# Mutating a nanobody against Arp2/3 complex subunit 5

The target is actin-related protein 2/3 complex subunit 5 from Basidiomycota.

Target sequence: MDNFRKIDIDQYDEDAITNEELVEPYPKSAEDALVEAKAKSTEVRTLIGRGDTAGALSLVLSDYPYGPEVEDAKHVTLQSLLEIVNSTKSSDISNAVKSISIDQRDALMKYLYKGLELGGEREGINCAVLLGWHERLTEVAGTGCIVRVLSDRRRV

Starting nanobody, numbered sequentially along the chain: QVQLVESGGGSVQAGGSLRLSCAASGYTNDILIMGWFRQAPGKEREGVAALIRVSGRTYYADSVKGRFTVSLDNAKNTVYLQMNSLKPEDTALYYCAATRRFNPRYVFKPTYYYWGQGTQVTVSA

Modelled complex:
Amino acid sequence: MDNFRKIDIDQYDEDAITNEELVEPYPKSAEDALVEAKAKSTEVRTLIGRGDTAGALSLVLSDYPYGPEVEDAKHVTLQSLLEIVNSTKSSDISNAVKSISIDQRDALMKYLYKGLELGGEREGINCAVLLGWHERLTEVAGTGCIVRVLSDRRRV
Amino acid sequence: QVQLVESGGGSVQAGGSLRLSCAASGYTNDILIMGWFRQAPGKEREGVAALIRVSGRTYYADSVKGRFTVSLDNAKNTVYLQMNSLKPEDTALYYCAATRRFNPRYVFKPTYYYWGQGTQVTVSA
């Protein structure tokens, strides 16, 4: 059963493959991505206002912008995500995470790491809140989620 | 990977009512907007009504406002179009559509990713 480790050999680590070659380009123009991110932000605030954390997460984490071509849309999307996590009571986190898909849990974890990265640089990011979400998400999704996120080249 | 099946079409006299249903199956978690379109013989396909799935926010073409109501049953993955006060100009093949793009300003553009086969509505004078 250990032959699977030998399959992780050098042919999959070829130096000729770059991040751009390994990642499908984000399929929208920067203008379209920004318009959609702003529309989602408006709807997210509505969902937050009525306590629908799972709906807000599902919206933001579906078809999210990634890669270097859509920086403005990425910033708007991250802000929406932060508004959701900051407005959610700690007792509601586990249910919200259970109510979103496996792919959305991976996307959420990616955003939590992005927020923690920026928390050393920006005012207005509450790293304690982000760490609480990280703990609850890891309990639900398992550590395999973390491994997938760390190897995911679609940068948010 | 998402299939849409419409039902409930038929013939009615002007002033009558019909209720269309669209059952969605498959991987529906990524669907953000569902809509109804119609196409009369010799005309372009036009948007009629749309609904944002997670919030329930609705949109209507001016020609149907106050007469048509779109709604969603999330438990059944089914969207409905209640059509009241029908007019002969409502005669068309009605399509259900779904998309994972979130562009509410363009909900009536026929760029949705998933389409049903359509159900005929005929309104006689």
């Amino acid at each position: 059963m250990d032959n699977f480790r030998k399959i992780d050999i050098d042919q999959y680590d070829e130096d000729a493959i770059t991040n751009e070659e390994l990642v499908e380009p984000y399929p929208k123009s920067a203008e379209d991505a920004l318009v959609e991110a702003k529309a989602k932000s408006t709807e997210v605030r509505t969902l937050i206002g009525r306590g629908d954390t799972a709906g807000a997460l599902s919206l933001v984490l579906s078809d999210y912008p990634y890669g270097p071509e859509v920086e403005d849309a990425k910033h708007v999307t991250l802000q929406s995500l932060l508004e959701i996590v900051n407005s959610t009571k700690s007792s509601d986190i586990s249910n919200a995470v259970k109510s979103i898909s496996i792919d959305q849990r991976d996307a959420l974890m990616k955003y939590l790491y992005k927020g923690l990265e920026l928390g050393g640089e920006r005012e207005g990011i509450n790293c304690a809140v982000l760490l609480g979400w990280h703990e609850r998400l890891t309990e639900v999704a398992g550590t395999g989620c973390i491994v997938r996120v760390l190897s995911d080249r679609r940068r948010v | 990977q998402v299939q849409l099946v419409e039902s409930g079409g038929g013939s009615v006299q002007a002033g009558g009512s019909l209720r269309l249903s669209c059952a969605a199956s498959g991987y529906t978690n990524d669907i953000l907007i569902m809509g109804w379109f119609r196409q009369a013989p010799g005309k372009e396909r036009e948007g009629v009504a749309a609904l944002i799935r997670v919030s329930g926010r609705t949109y209507y073409a001016d020609s149907v406002k106050g007469r048509f109501t779109v709604s969603l049953d999330n438990a059944k993955n089914t969207v409905y179009l209640q059509m009241n006060s029908l007019k002969p100009e409502d005669t068309a093949l009605y399509y259900c559509a779904a998309t994972r793009r979130f562009n509410p300003r363009y909900v009536f553009k026929p760029t949705y990713y998933y389409w049903g086969q359509g159900t005929q509505v005929t309104v006689s004078a």

All structures and binding outcomes here are computed predictions, and none has been measured in an experiment.

## 1. Positions 32, 55 and 101

This mutant of the starting binder has phenylalanine in place of Leu32, asparagine in place of Ser55 and glycine in place of Arg101. On the target, Leu32 rests against Leu59 and Ser62, Ser55 hydrogen-bonds to Glu43 and Arg50, and Arg101 forms salt bridges with Asp32 and Glu36. Say whether these mutations raise predicted binding.

They don't; they lower it sharply, and no reliable complex emerges. Lost salt bridges could contribute, but the three effects cannot be separated. The starting nanobody remains the working design.

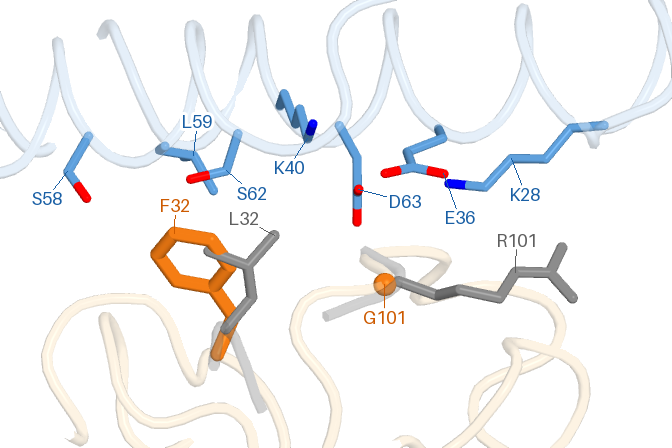
Phenylalanine in place of Leu32 and glycine in place of Arg101, with old side chains gray, new ones orange, and target residues including Glu36 and Leu59 blue. In every panel, a dashed line is a polar contact in that particular model; the description keeps to bonds found in a majority of the models.

## 2. Position 55

The binder's Ser55 lies against target Glu43 and hydrogen-bonds to it, and also makes a backbone hydrogen bond with target Arg50. Does glycine in place of Ser55 compromise recognition of the target?

Yes, predicted recognition is badly compromised, and the binder cannot be placed with confidence. Glycine removes the hydroxyl and makes the CDR2 loop more flexible, either of which could explain the loss.

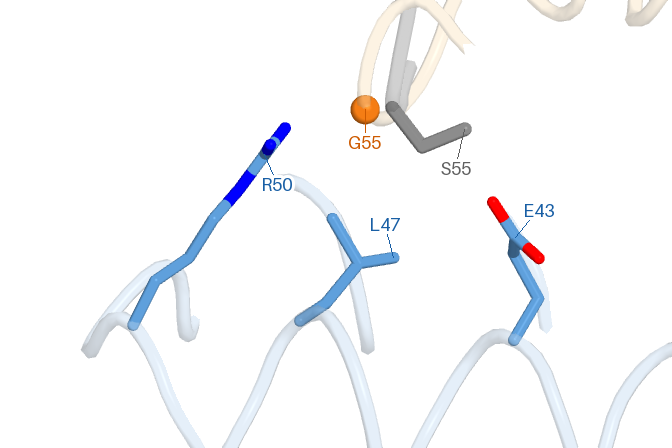
Glycine in place of Ser55, overlaid on the earlier pose beside target Glu43, Leu47 and Arg50.

## 3. Position 102

Phe102, in the binder's CDR3, nestles among the target's helical residues Ala39, Lys40, Glu43 and Leu59. What's histidine in place of Phe102 likely to do to binding?

Likely diminish it greatly, with no dependable bound structure. Alanine, leucine and the carbon stretches of lysine and glutamate offer a nonpolar surface that probably suits phenylalanine better than a smaller, polar ring.

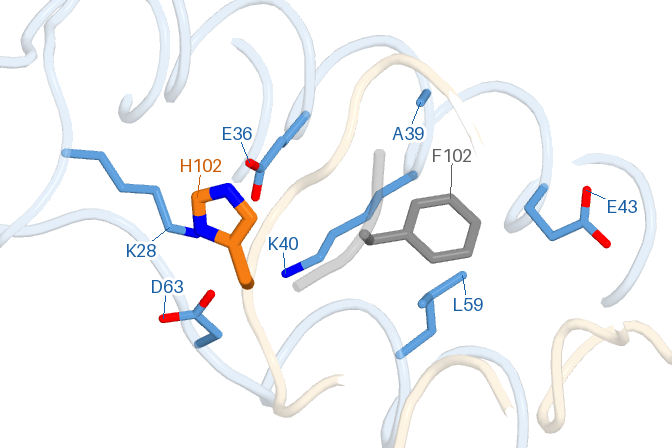
Histidine in place of Phe102, superimposed on the earlier pose among target Ala39, Lys40, Glu43 and Leu59.

## 4. Positions 54, 55 and 102

The binder takes isoleucine in place of Val54, alanine in place of Ser55 and glycine in place of Phe102. Val54 and Phe102 both touch target Leu59, while Ser55 bonds to target Glu43. Is this combination expected to be affinity-enhancing or affinity-reducing?

It is expected to be strongly reducing, and the binder's placement becomes uncertain. Removing both a ring and a hydroxyl is a plausible cause, though the isoleucine's own effect is unknown.

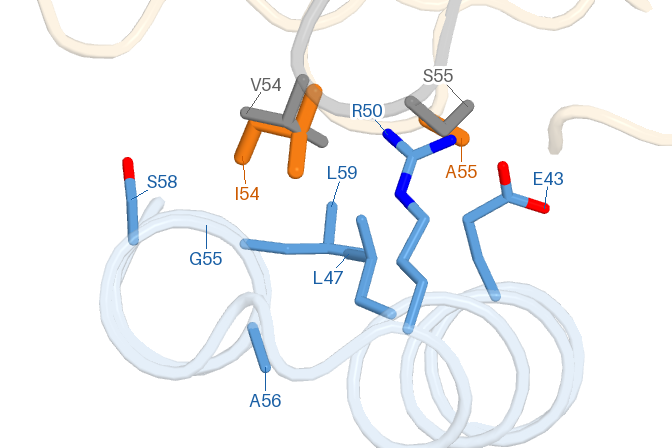
Isoleucine in place of Val54 and alanine in place of Ser55, overlaid near target Glu43, Arg50 and Leu59.

## 5. Positions 55, 57 and 102

Here the binder has threonine in place of Ser55, tyrosine in place of Arg57 and glutamate in place of Phe102. All the original residues meet target Glu43, Arg57 through a salt bridge, and Arg57 also hydrogen-bonds to target Thr46. What do these mutations do to the strength of the complex?

They are predicted to weaken it severely, leaving no trustworthy arrangement. Removing a positive charge and adding a negative one near Glu43 probably turns attraction into repulsion.

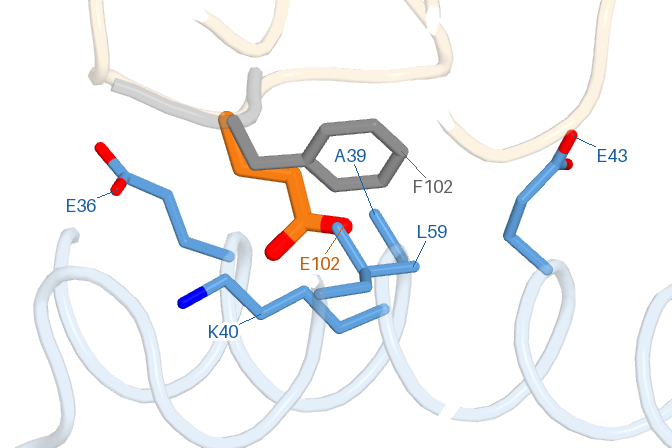
Glutamate in place of Phe102, overlaid among target Glu36, Lys40, Glu43 and Leu59.

## 6. Positions 29, 30 and 52

Consider histidine in place of Asn29, asparagine in place of Asp30 and phenylalanine in place of Ile52. These binder residues only graze the target: Asn29 at Ser101 and Gln104, Asp30 at Ser62 and Gln104, and Ile52 at Glu43. Say whether the mutations raise computed binding.

They don't; it falls steeply, and no convincing complex forms. The faint original contacts do not explain this, although the added rings may be hard to accommodate.

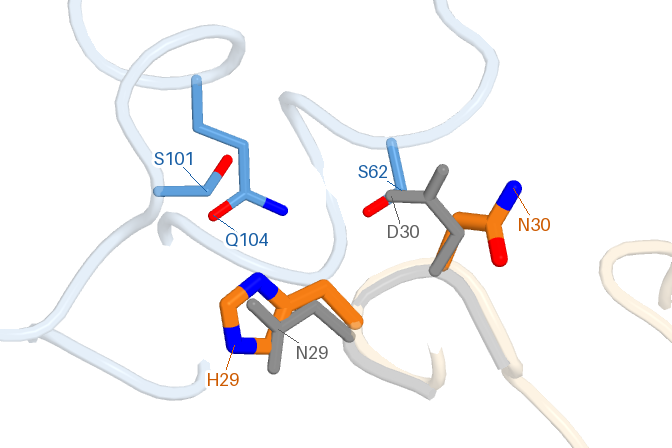
Histidine in place of Asn29 and asparagine in place of Asp30, overlaid near target Ser62, Ser101 and Gln104.

## 7. Positions 55, 57 and 104

The binder receives proline in place of Ser55, lysine in place of Arg57 and arginine in place of Pro104. Ser55 and Arg57 hold target Glu43, and Pro104 leans on target Ala39. Do these mutations compromise recognition?

Yes, modelled recognition suffers heavily, and the binding geometry is unresolved. Lysine keeps the charge, but it offers fewer hydrogen bonds than arginine, and adding or removing prolines may reshape both loops.

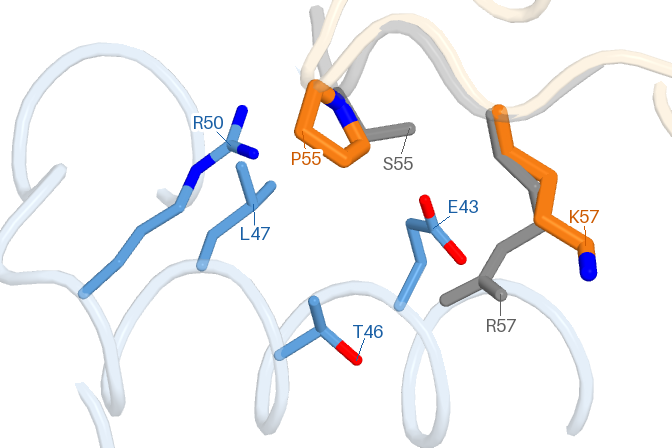
Proline in place of Ser55 and lysine in place of Arg57, overlaid beside target Glu43, Thr46 and Arg50.

## 8. Position 101

The binder's Arg101 pairs with target Asp32 and Glu36, but also sits near the like charge of target Lys28. What's asparagine in place of Arg101 likely to do to binding?

Likely diminish it drastically, with no credible docking. Short, neutral asparagine cannot form the salt bridges, which apparently outweigh any repulsion from Lys28.

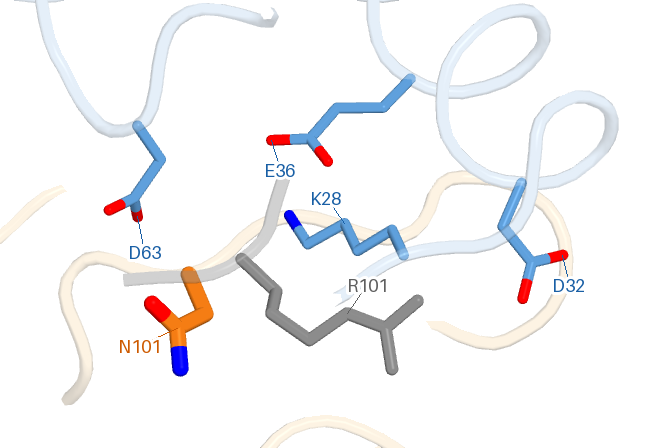
Asparagine in place of Arg101, with target Lys28, Asp32, Glu36 and Asp63.

## 9. Position 27

Tyr27, in the binder's CDR1, makes no lasting contact with the target. Is isoleucine in place of Tyr27 expected to be affinity-enhancing or affinity-reducing?

It is expected to be enhancing, and this mutant becomes the working design. Ile27 has no regular contact either, but binder Ile52 now settles against target Glu43. The benefit seems indirect, perhaps arising from how the loops sit.

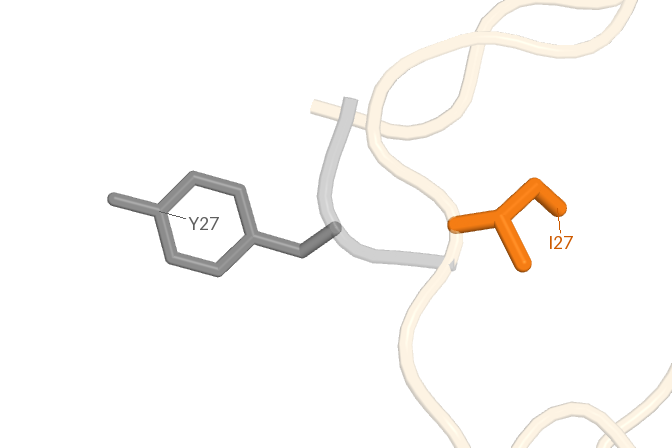
Isoleucine in place of Tyr27, with the old binder overlaid and no target residue close enough to draw.

## 10. Position 110

Pro110, in the binder's CDR3, has no consistent partner on the target. What does leucine in place of Pro110 do to the strength of the complex?

It strengthens the predicted complex, so Leu110 joins Ile27 in the working design. The leucine does not engage the target itself. Binder Asn29 gains a backbone hydrogen bond to target Ser62 and contact with target Gln104, while binder Arg101 and Pro104 stop resting on target Lys28 and Ala39, respectively. Releasing proline's backbone constraint may let the interface resettle.

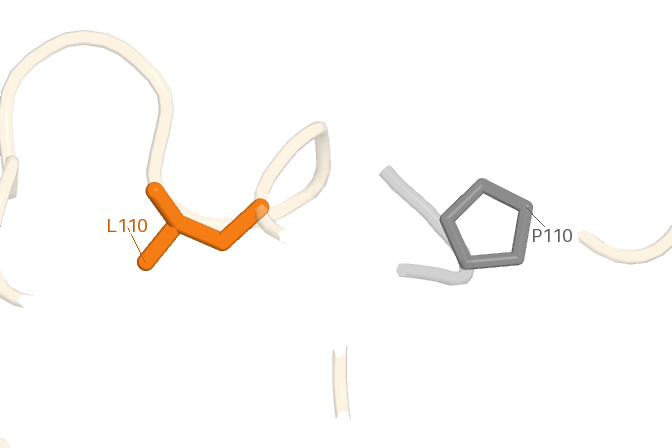
Leucine in place of Pro110, with the old binder overlaid and no target residue near enough to show.

## 11. Position 102

In the working design, Phe102 touches target Ala39, Lys40, Glu43 and Leu59 and makes a backbone hydrogen bond to target Glu36. Say whether histidine in place of Phe102 raises predicted binding in this setting.

It doesn't; it again lowers it greatly, and the binder finds no clear position. The site's apparent preference for a nonpolar ring survives the mutations elsewhere.

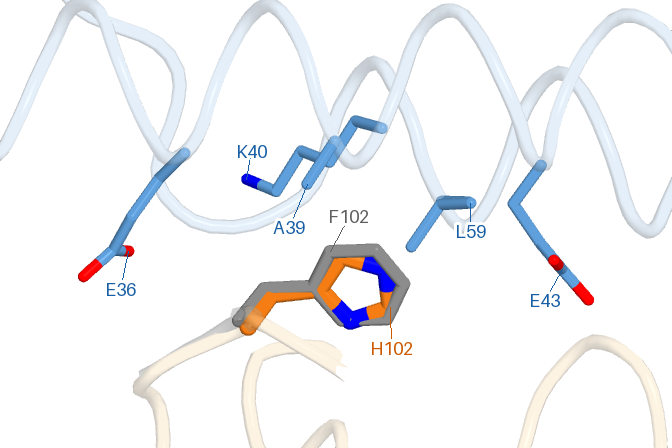
Histidine in place of Phe102, overlaid among target Glu36, Ala39, Lys40, Glu43 and Leu59.

## 12. Positions 52, 55 and 102

This mutant has phenylalanine in place of Ile52, leucine in place of Ser55 and tyrosine in place of Phe102. All three original residues touch target Glu43, and Ser55 also meets target Leu47 and Arg50. Is recognition compromised?

Yes, predicted recognition is much poorer. Binder Phe52 touches target Glu43 and Leu59, while binder Tyr102 hydrogen-bonds to Glu43 but leaves Leu59. Binder Leu55 lies against target Glu43, Thr46 and Leu47 without serine's hydrogen bonds, and binder Asn29 trades target Ser62 and Gln104 for the backbone of Ser99. The added bulk may push the binder out of its former fit.

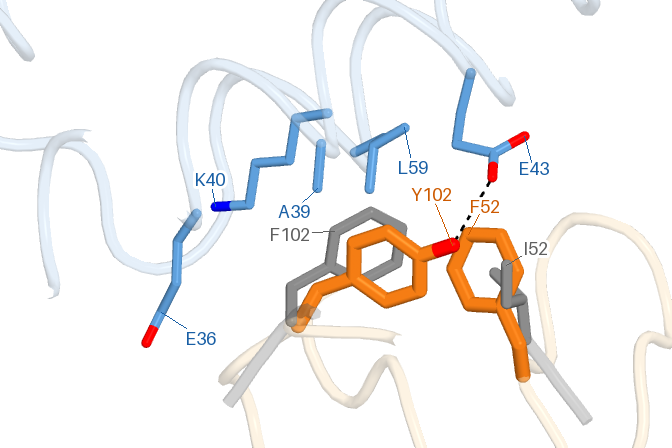
Tyrosine in place of Phe102 and phenylalanine in place of Ile52, with target Lys40, Glu43 and Leu59.

## 13. Positions 30, 105 and 106

The binder takes asparagine in place of Asp30, alanine in place of Arg105 and leucine in place of Tyr106. Asp30 just brushes target Ser62 and Asp63, and the others make no persistent contact. What are these mutations likely to do to binding?

Likely enhance it, and all three enter the working design. Binder Asn30 now rests on target Ser62 and Asp63, hydrogen-bonding to the latter's backbone and side chain, and binder Asn103 reaches target Val35. Replacing a negative charge with a hydrogen-bond donor beside an aspartate plausibly helps, though the CDR3 mutations may share the credit.

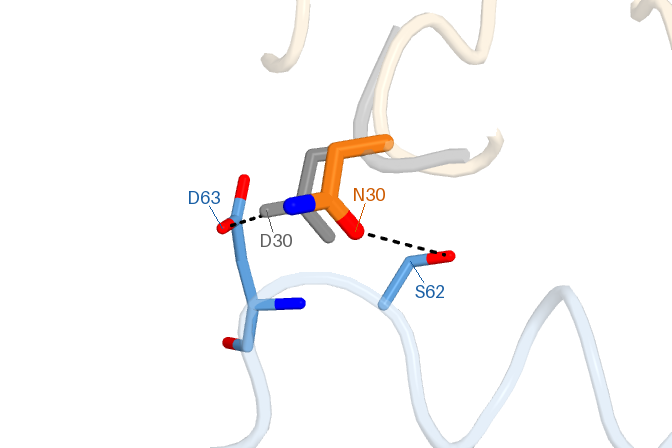
Asparagine in place of Asp30, beside target Ser62 and Asp63.

## 14. Positions 32, 52 and 100

Consider tyrosine in place of Leu32, lysine in place of Ile52 and histidine in place of Arg100 in the binder. Leu32 touches target Leu59 and Ser62, Ile52 touches target Glu43, and Arg100 forms a salt bridge with target Asp63. Is this set expected to enhance or reduce affinity?

It is expected to reduce it greatly, with no reliable binding mode. Mostly neutral histidine probably forfeits the salt bridge, and the other mutations put polar groups where nonpolar side chains fit.

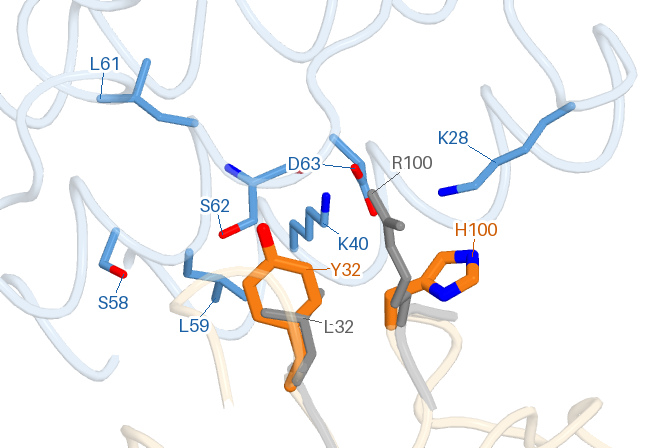
Tyrosine in place of Leu32 and histidine in place of Arg100, overlaid near target Leu59, Ser62 and Asp63.

## 15. Position 102

The ring of binder Phe102 spans target Ala39, Lys40, Glu43 and Leu59. What does leucine in place of Phe102 do to the strength of the complex?

It weakens the modelled complex greatly. Leu102 keeps target Ala39, Lys40 and the backbone bond to Glu36, but misses Glu43 and Leu59. Binder Asn30 also loses its hydrogen bonds to target Asp63, and new contacts from binder Val54 and Arg57 do not compensate. Being nonpolar seems insufficient without the ring's reach and shape.

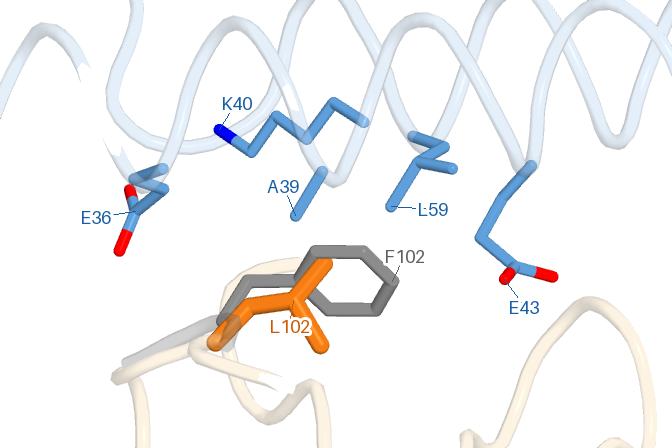
Leucine in place of Phe102, with target Ala39, Lys40, Glu43 and Leu59.

## 16. Positions 57, 101 and 102

The binder has serine in place of Arg57, asparagine in place of Arg101 and tyrosine in place of Phe102. Arg57 pairs with target Glu43, Arg101 with target Asp32 and Glu36, and Phe102 fills the patch around target Ala39. Say whether these mutations raise predicted binding.

They don't; they lower it sharply. Binder Ser57 loses hold of the target, and Asn101 only hydrogen-bonds to target Lys28. Tyr102 retains much of the packing but misses target Glu43, and binder Asn30 no longer bonds to target Asp63. The missing salt bridges are a likely cause, since Asn101 alone is damaging in the starting design.

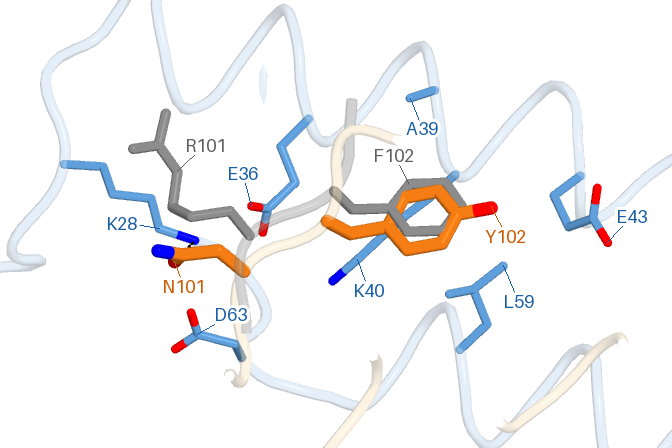
Tyrosine in place of Phe102 and asparagine in place of Arg101, with target Lys28, Glu36, Ala39 and Leu59.

## 17. Positions 29, 106 and 111

This mutant has histidine in place of Asn29, tyrosine in place of Leu106 and asparagine in place of Thr111. Of these binder residues, only Asn29 steadily engages the target, hydrogen-bonding to its Ser62 and Gln104. Do the mutations compromise recognition?

No, predicted recognition is about the same, and the working design stays as it is. Binder His29 keeps the backbone bond to target Ser62 and touches Gln104 without bonding to it, while binder Asn30 loses its bond to the side chain of target Asp63. These side-chain bonds appear dispensable in this combination.

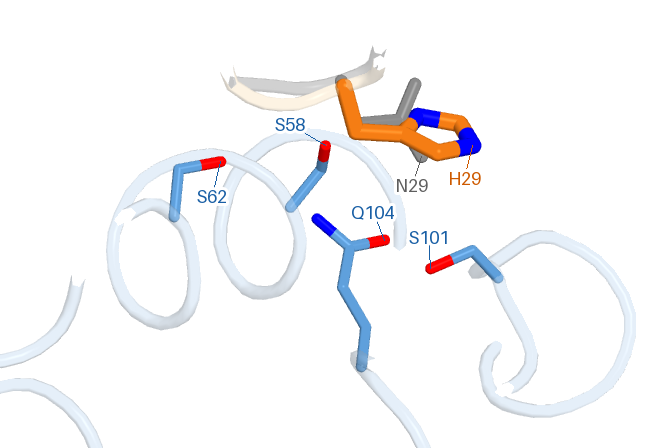
Histidine in place of Asn29, with target Ser58, Ser62, Ser101 and Gln104.

## What the predictions favor

The best design is mutant 13, which carries Ile27, Asn30, Ala105, Leu106 and Leu110. It has a confidently modelled interface and is predicted to bind far better than the starting nanobody.

Final sequence: QVQLVESGGGSVQAGGSLRLSCAASGITNNILIMGWFRQAPGKEREGVAALIRVSGRTYYADSVKGRFTVSLDNAKNTVYLQMNSLKPEDTALYYCAATRRFNPALVFKLTYYYWGQGTQVTVSA

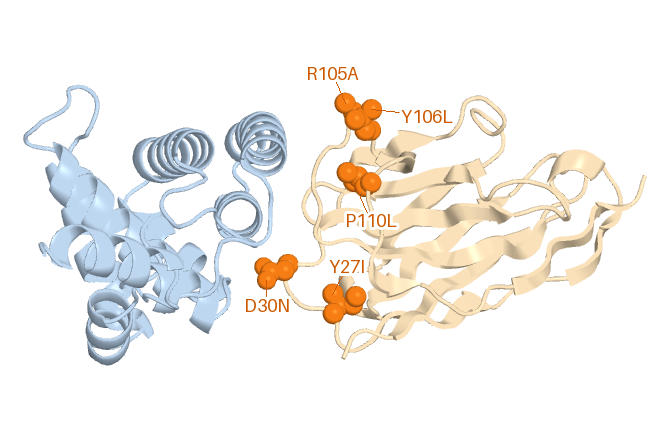
The final complex, with the target pale blue, the binder pale orange and side chains that differ from the start as orange spheres.

The predictions favor phenylalanine at binder position 102, covering target Ala39, Lys40, Glu43 and Leu59. They also favor arginine at 101 for target Asp32 and Glu36, and a small, hydrogen-bonding serine at 55 for target Glu43. Single mutations support each choice.

On less direct evidence, they favor binder arginines at 57 and 100, facing target Glu43 and Asp63, aliphatic side chains at binder positions 32, 52 and 54, and a neutral amide at 30. Mutants that strip these arginines, crowd CDR2 or replace Phe102 all fare much worse in prediction and are best avoided. The computed gains come from leaving that core intact and changing loop residues at the rim of the interface or outside it.